Client: Which surface of the target does this binder cover? The target is a fibronectin type III-like domain-containing protein from Enterococcus, possibly one domain of it, and the binder is a 78-residue minibinder.
Target sequence: MSYTTFSMSPISIKEKGKNCLKVTTTVSNKGSRDGYEVVQLYIGAQYGRYIRPTKDLVAYKKVFVKSGDSVTVSFELTNKDFKYYDEEFNEIIDDGAYWIMVGNDSSQALTNKEEIEVRINE
Starting binder sequence: MTVEEMKRRAIELAFERLREELAAEGFEPDPAEVTVIVRQRSENIWAVGLVVPRPEEGPDGPEVRPRPYLYRFEFREQ

Predicted structure:
């Protein structure tokens, strides 16, 4: 069944003080029907001391967009969003390069990404 | 206890702990939406991760953040 067609702008990442990033995209409804789009934020560590997923879902939200309209969608990332767990379930964060990715599913997010540097441990 | 019996019990205990922890926050998790990660660390030590979709407030209104809750259990030798 045909619904509506959404597009999503390249993400923009802006530092909002130390240890806080604002990630923004615009969702546009290019179709003829009003509808909801699910916007998903992922991170991907390029280095890790321990095995972790190459793509972690950090947050998502469902946004309503009228036909022909656009909606700006933002997320905030703080240091705690980069943590994962070692083999004994201690919280750890790796310094280094990360991909920040936004899309309507995990596959689309891979095509809408930007690299950042995380330096929490010095 | 067998490995399968310990695994089942570890998961059960983790959900009990999760419900108690989240009740203090006024939130009731839906078990069907929770992702379960379980690992045996040694003969009688088990680690269970429960990933819960949490509704939270974001910069542009409500959003959902998957949050891990991690629990560790040791079973008495039989």
């Amino acid at each position: 069944m045909s619904y509506t067609t959404f597009s999503m702008s390249p993400i923009s990442i802006k530092e909002k003080g130390k240890n806080c990033l604002k990630v923004t995209t615009t969702v546009s409804n290019k179709g003829s029907r009003d509808g909801y789009e699910v916007v998903q934020l992922y991170i991907g560590a390029q280095y890790g001391r321990y095995i972790r997923p190459t793509k972690d879902l950090v947050a998502y939200k469902k946004v309503f967009v009228k036909s022909g309209d656009s909606v700006t969608v933002s997320f905030e990332l703080t240091n705690k969003d980069f943590k994962y767990y070692d083999e004994e379930f201690n919280e750890i964060i790796d310094d280094g390069a990360y991909w920040i990715m936004v899309g309507n599913d995990s596959s689309q997010a891979l095509t809408n990404k930007e690299e950042i540097e995380v330096r929490i441990n010095e | 206890m067998t490995v399968e019996e310990m695994k089942r019990r570890a998961i059960e205990l983790a959900f009990e702990r999760l419900r108690e922890e989240l009740a203090a926050e006024g939130f009731e998790p839906d078990p069907a939406e929770v992702t379960v990660i379980v690992r045996q660390r040694s003969e009688n030590i088990w680690a269970v991760g429960l990933v819960v979709p949490r509704p939270e407030e974001g910069p542009d209104g409500p959003e959902v953040r998957p949050r891990p809750y991690l629990y560790r259990f040791e079973f008495r030798e039989q």

Consultant: It covers a mostly stranded face. Binder strand 3 runs along the target's L57–K61 strand: V64 shares a backbone H-bond with the target's Y60, P66 packs on L57, and R65 reaches A59, E76 and D81. In the loop before that strand, D60 meets S74 and E63 pairs with K61. Elsewhere, binder residues A47 and L70 pack on F89, and R41 bonds to the backbone of E87. Structures and outcomes alike are computed: the binding calls rest on how predicted complexes score at the interface, not on measurement. This design is the first reference, and a round replaces it only if predicted to bind better.

Client: Could A47R with R65A weaken the interaction with the target?

Consultant: Yes, it is predicted to weaken it greatly, so the reference stays. On strand 2, A47 packs on the target's F89. On strand 3, R65 packs on A59, H-bonds to the backbone of E76 and forms a salt bridge with D81. The new pose is too uncertain to show what replaces these contacts. Losing the positive charge opposite D81 may contribute, but A47R could matter too.

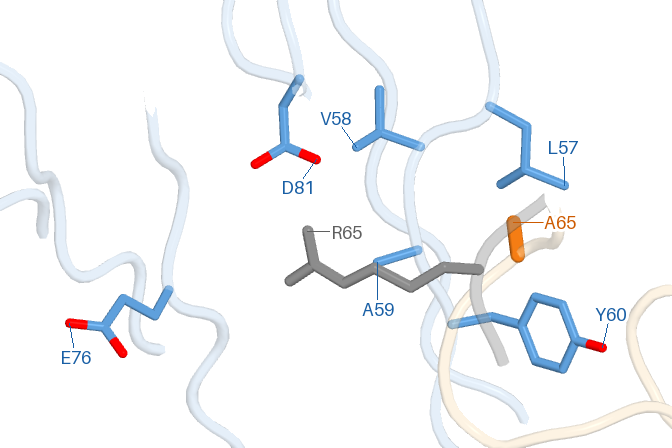
Close-up of R65A, with the old side chain in gray, the new one in orange and target residues L57, V58, A59, Y60, E76 and D81 in blue. These views use one predicted model apiece and draw its polar contacts as dashes; the text goes by what most predictions agree on, which may be fewer bonds.

Client: I am working through a panel of designs and would appreciate your view: do R41E and R67E make the binder stick better to the target?

Consultant: No, they are predicted to make binding worse, and the reference is unchanged. R41, on strand 1, H-bonds to the backbone of the target's E87, while R67, on strand 3, sits near K80, a like charge. Glutamate might suit K80, but at 41 it puts a negative charge near acidic E87, a possible reason for the loss. The new contacts can't be read reliably.

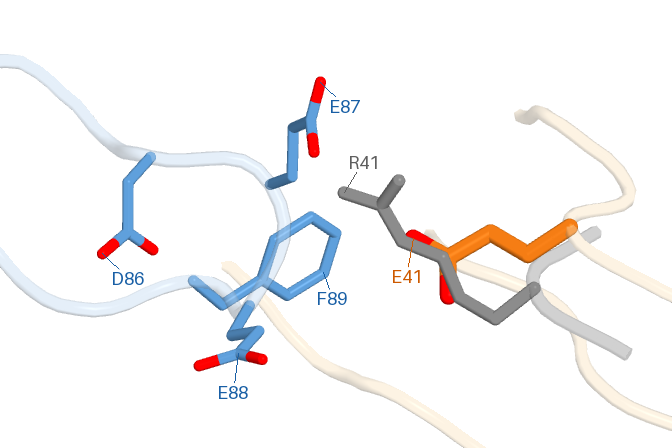
Close-up of R41E near target residues D86, E87, E88 and F89.

Client: Is A47F with E63F an upgrade over the reference for binding?

Consultant: No, it's a large downgrade by prediction, and it is not carried forward. A47 packs on the target's F89, and E63, in the loop before strand 3, packs on K61 and forms a salt bridge with it. Phenylalanine has no charge to offer K61, which may explain part of the loss. The pose is too unsure to say how either new ring sits.

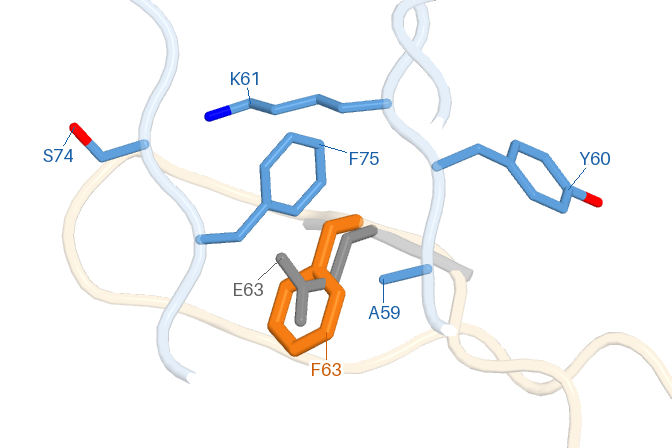
Close-up of E63F near target residues A59, Y60, K61, S74 and F75.

Client: Is D60E with E63Q an upgrade?

Consultant: No, a large downgrade is predicted, so the reference holds. D60, in the same loop, packs on the target's S74 and H-bonds to both its backbone and its side chain, while E63 pairs with K61. Glutamate keeps the charge at 60 but is longer, and glutamine gives up the charge at 63. Either change could hurt, and no trustworthy pose separates them.

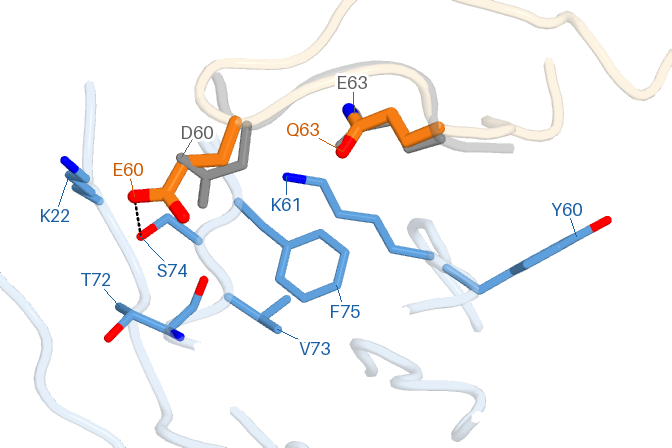
Close-up of D60E and E63Q near target residues K22, Y60, K61, T72, V73, S74 and F75.

Client: Do P66I and P68R render the binder less effective at binding the target?

Consultant: No, more effective by prediction, and both substitutions enter the new reference. On strand 3, P66 packs only on the target's L57. I66 packs on L57 and V58 and adds a backbone H-bond with V58. P68 packs on Y85, whereas R68 H-bonds to the backbone of L57. Binder residues R41 and R72 now also pack on F89. Proline suits strand pairing poorly, so removing it probably helps, though the gain belongs to the pair.

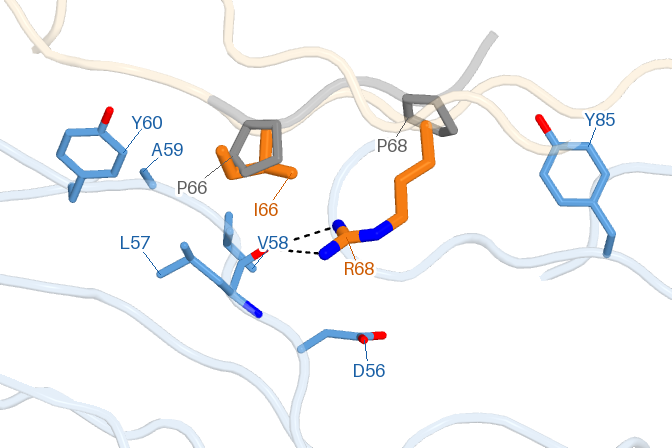
Close-up of P66I and P68R near target residues D56, L57, V58, A59, Y60 and Y85.

Client: Against that new reference, could D60Q with Y69W weaken the interaction?

Consultant: Yes, it likely weakens it, on the predictions, and the reference stays. Q60 still packs on the target's S74 and H-bonds to its backbone, but the bond to the serine's side chain is gone. That loss may be part of the reason. Y69, on strand 3, only grazes Y85, and W69 finds no lasting contact.

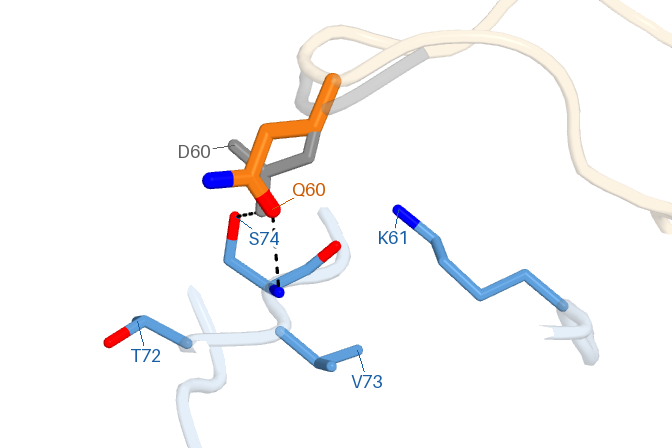
Close-up of D60Q near target residues K61, T72, V73 and S74.

Client: Next in the panel, do P29F and R39K make the binder stick better?

Consultant: No, binding is predicted to stay roughly where it was, so neither is adopted. P29 lies in a loop and R39 on strand 1, and neither has a steady target contact before or after the change. With nothing gained or lost at the interface, a flat result is unsurprising.

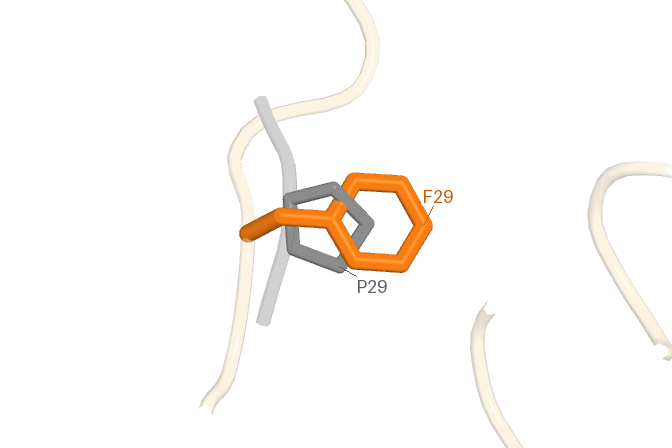
Close-up of P29F, with no target residue close enough to be drawn.

Client: Is V64L with L70Y an upgrade over the reference?

Consultant: No, it's predicted to be a large downgrade, and the reference remains. On strand 3, V64 shares a backbone H-bond with the target's Y60 and packs on it, while L70 packs on Y85 and F89. The new pose is not dependable enough to show what survives. Leucine's different shape at 64 may disturb the strand contact, but this round alone cannot separate it from L70Y.

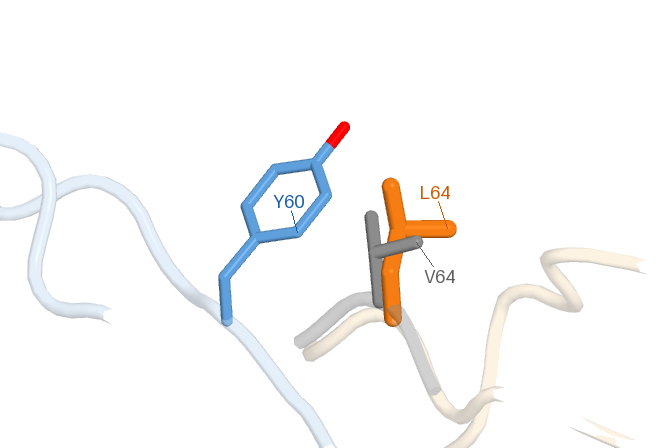
Close-up of V64L near target residue Y60.

Client: Is R41A with I66N an upgrade?

Consultant: No, a downgrade is predicted, and the reference is kept. A41 still packs on the target's F89, as R41 does. N66 keeps the backbone H-bond with V58 and gains a side-chain bond to the backbone of L57, but loses its packing on both residues. Nearby, R68 exchanges its bond to L57 for a salt bridge with D56, R39 reaches F89 and R65 packs on V58. Polar asparagine is probably a poor stand-in for isoleucine here, though R41A may share the blame.

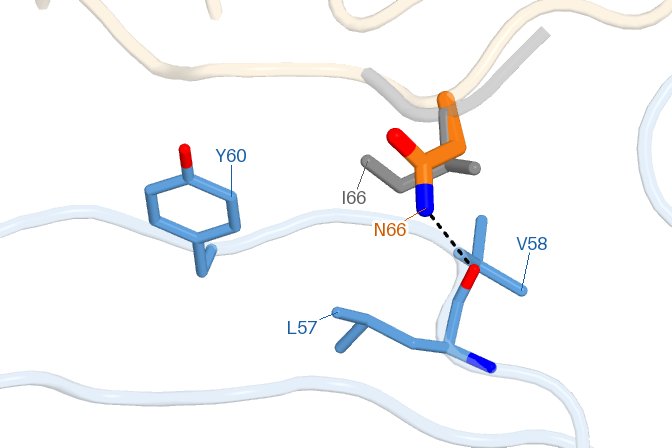
Close-up of I66N near target residues L57, V58 and Y60.

Client: Do R67K and R72S render the binder less effective?

Consultant: No, equally effective by prediction, so the reference does not change. In the reference, R67 forms a salt bridge with the target's D81, and K67 makes no steady contact. S72 still packs on F89, as R72 does. R65 also pairs with D81, which may be why losing the R67 contact costs little.

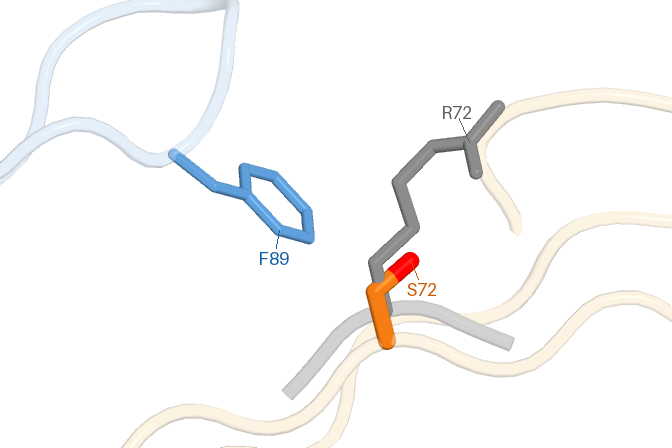
Close-up of R72S near target residue F89.

Client: Could R41H with R65D weaken the interaction?

Consultant: Yes, weaker binding is predicted, and the reference stands. H41 keeps R41's packing on the target's F89. D65 fares differently: the bond to E76's backbone and the salt bridge with D81 both vanish, leaving slight contact with V58 and A59. A negative charge near D81 probably repels it, though R41H cannot be cleared.

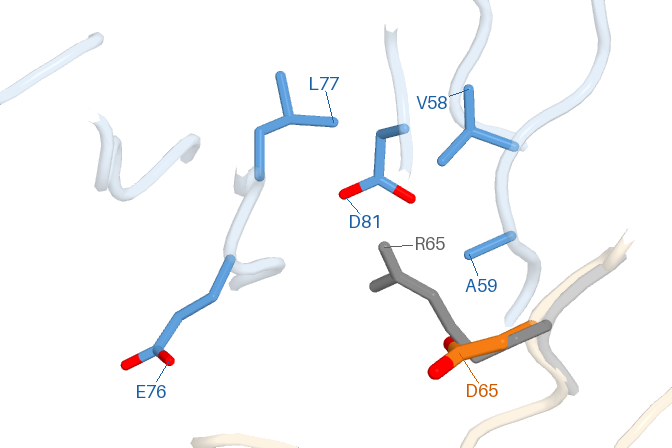
Close-up of R65D near target residues V58, A59, E76, L77 and D81.

Client: Your view on another pair: do A47V and L70Y make the binder stick better?

Consultant: No, binding is expected to stay about level, and the reference is retained. V47 packs on the target's F89 just as A47 does, and Y70 keeps L70's packing on Y85 and F89. R68 also gains a salt bridge with D56. Tyrosine evidently suits this aromatic patch in the model, which shifts suspicion for the earlier V64L and L70Y loss towards V64L.

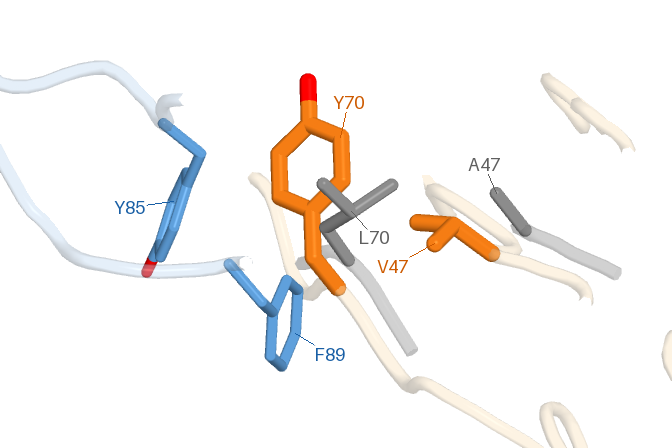
Close-up of L70Y and A47V near target residues Y85 and F89.

Client: Is A47V with R67K an upgrade over the reference?

Consultant: No, it's a sideways move by prediction, so nothing is carried forward. V47 again packs on the target's F89, and K67 again lacks R67's salt bridge with D81. Valine is still small and nonpolar, which probably explains why position 47 accepts it.

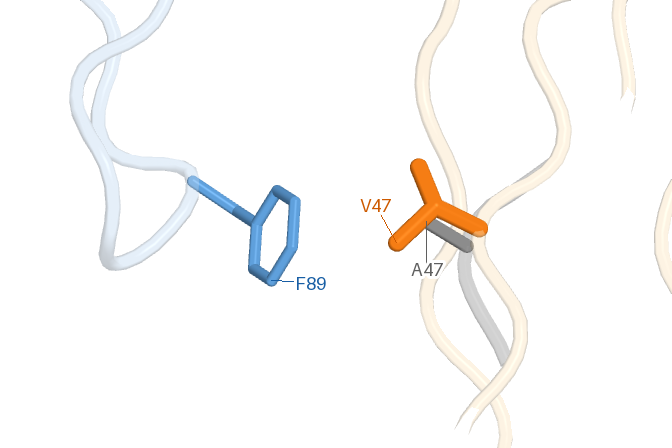
Close-up of A47V near target residue F89.

Client: Is R65A with R72F an upgrade?

Consultant: No, a large downgrade is predicted, and the reference survives. R65 holds its contacts with the target's A59, E76 and D81, and R72 packs on F89. The new pose is too doubtful to trace either replacement. Alanine cannot supply the charge D81 faces, a plausible reason that also fits the first round, but R72F may add to the damage.

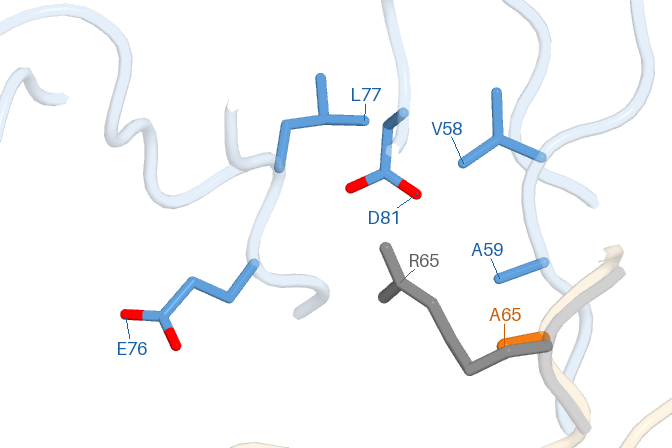
Close-up of R65A near target residues V58, A59, E76, L77 and D81.

Client: Do R8E and E77L render the binder less effective?

Consultant: No, far more effective by prediction, and both join the reference. Yet R8, on helix 1, and E77, in a loop, have no steady target contact before or after. The changes appear elsewhere: I37 packs on the target's E87 and F89, R39 packs on E87, and R41 leaves F89 and pairs with E88. P59 lets go of S74 and F75. These shifts accompany the gain, but the contacts don't show how the two substitutions produce it.

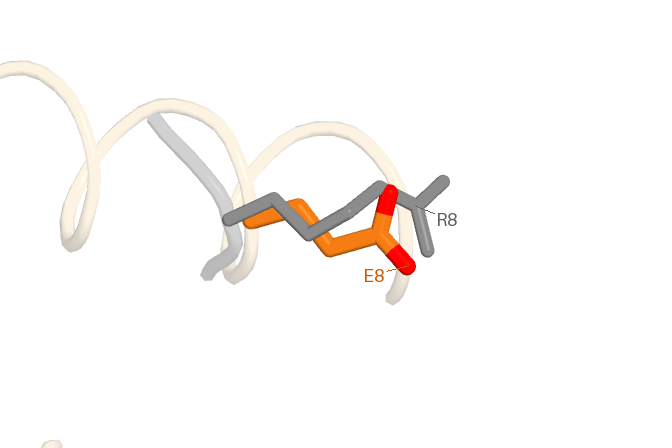
Close-up of R8E, with the old binder laid onto the new pose and no target residue close enough to be drawn.

Client: With those included, could R41K with V48I weaken the interaction?

Consultant: Yes, by a large margin in the predictions, so the reference stays. R41's salt bridge with the target's E88 gives way to K41 packing on F89. I37 and R39 lose their contacts with E87 and F89, while P59 returns to S74, F75 and E76. V48, on strand 2, goes from grazing F89 to no steady contact. Losing the contacts with the acidic pair probably matters, and lysine's positive charge does not preserve them.

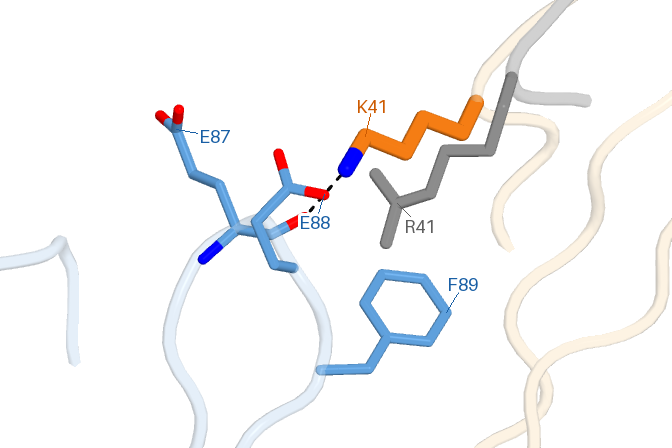
Close-up of R41K, with the old binder laid onto the new pose, near target residues E87, E88 and F89.

Client: Last pair in the panel: do R41V and R72N make the binder stick better?

Consultant: No, binding is predicted to become much worse, and the reference is final. V41 packs on the target's F89 but has no charge for E88. Again I37 and R39 lose their contacts and P59 returns to S74, F75 and E76. N72 still packs on F89, so the missing charge at 41 is the likelier problem, though the pair is not separated.

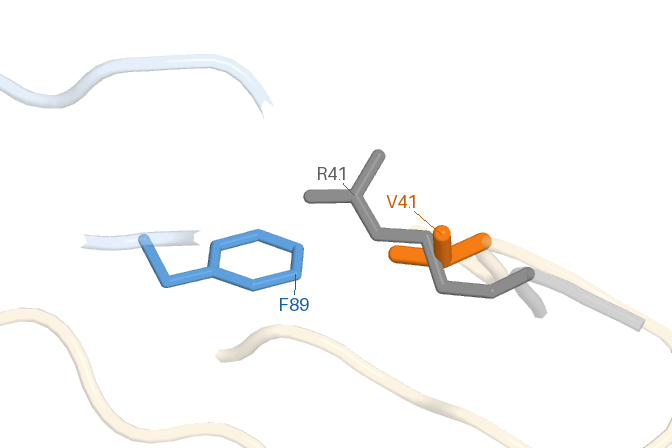
Close-up of R41V, with the old binder laid onto the new pose, near target residue F89.

Client: Which design is best overall?

Consultant: The starting design carrying P66I, P68R, R8E and E77L, predicted to bind far better than the start.
Final binder sequence: MTVEEMKERAIELAFERLREELAAEGFEPDPAEVTVIVRQRSENIWAVGLVVPRPEEGPDGPEVRIRRYLYRFEFRLQ

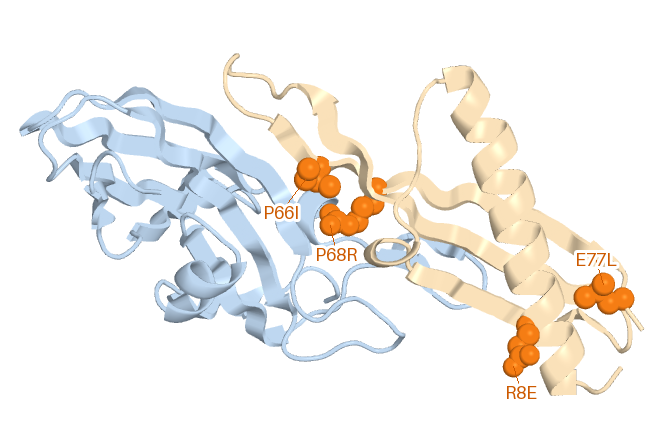
The whole final complex, with the target in pale blue, the binder in pale orange and the side chains that differ from the start as orange spheres.

Client: What does this target want from a binder?

Consultant: The predictions favor a strand laid along L57–Y60, with charges matched around it. Position 65 wants arginine for E76 and D81: alanine and aspartate appear only in losing pairs. Position 66 favors a nonpolar residue that can pair as a strand, such as isoleucine, and arginine at 68 can reach D56 and L57. Valine at 64 looks worth keeping. In the loop, keep aspartate at 60 for S74 and glutamate at 63 for K61.

Near Y85 and F89, position 47 accepts alanine or valine, and 70 accepts leucine or tyrosine. Arginine at 41 is favored beside E87 and E88, since all five replacements sit in losing rounds, though always with a partner. R39 also pairs with those acids in the final model, where it has not been varied. Lysine at 67 and serine at 72 look tolerable.

Avoid acidic side chains facing D81 or E87, and avoid removing the negative charge opposite K61. Positions 8 and 77 are a reminder that residues away from the interface can matter in the predictions without the contacts saying why.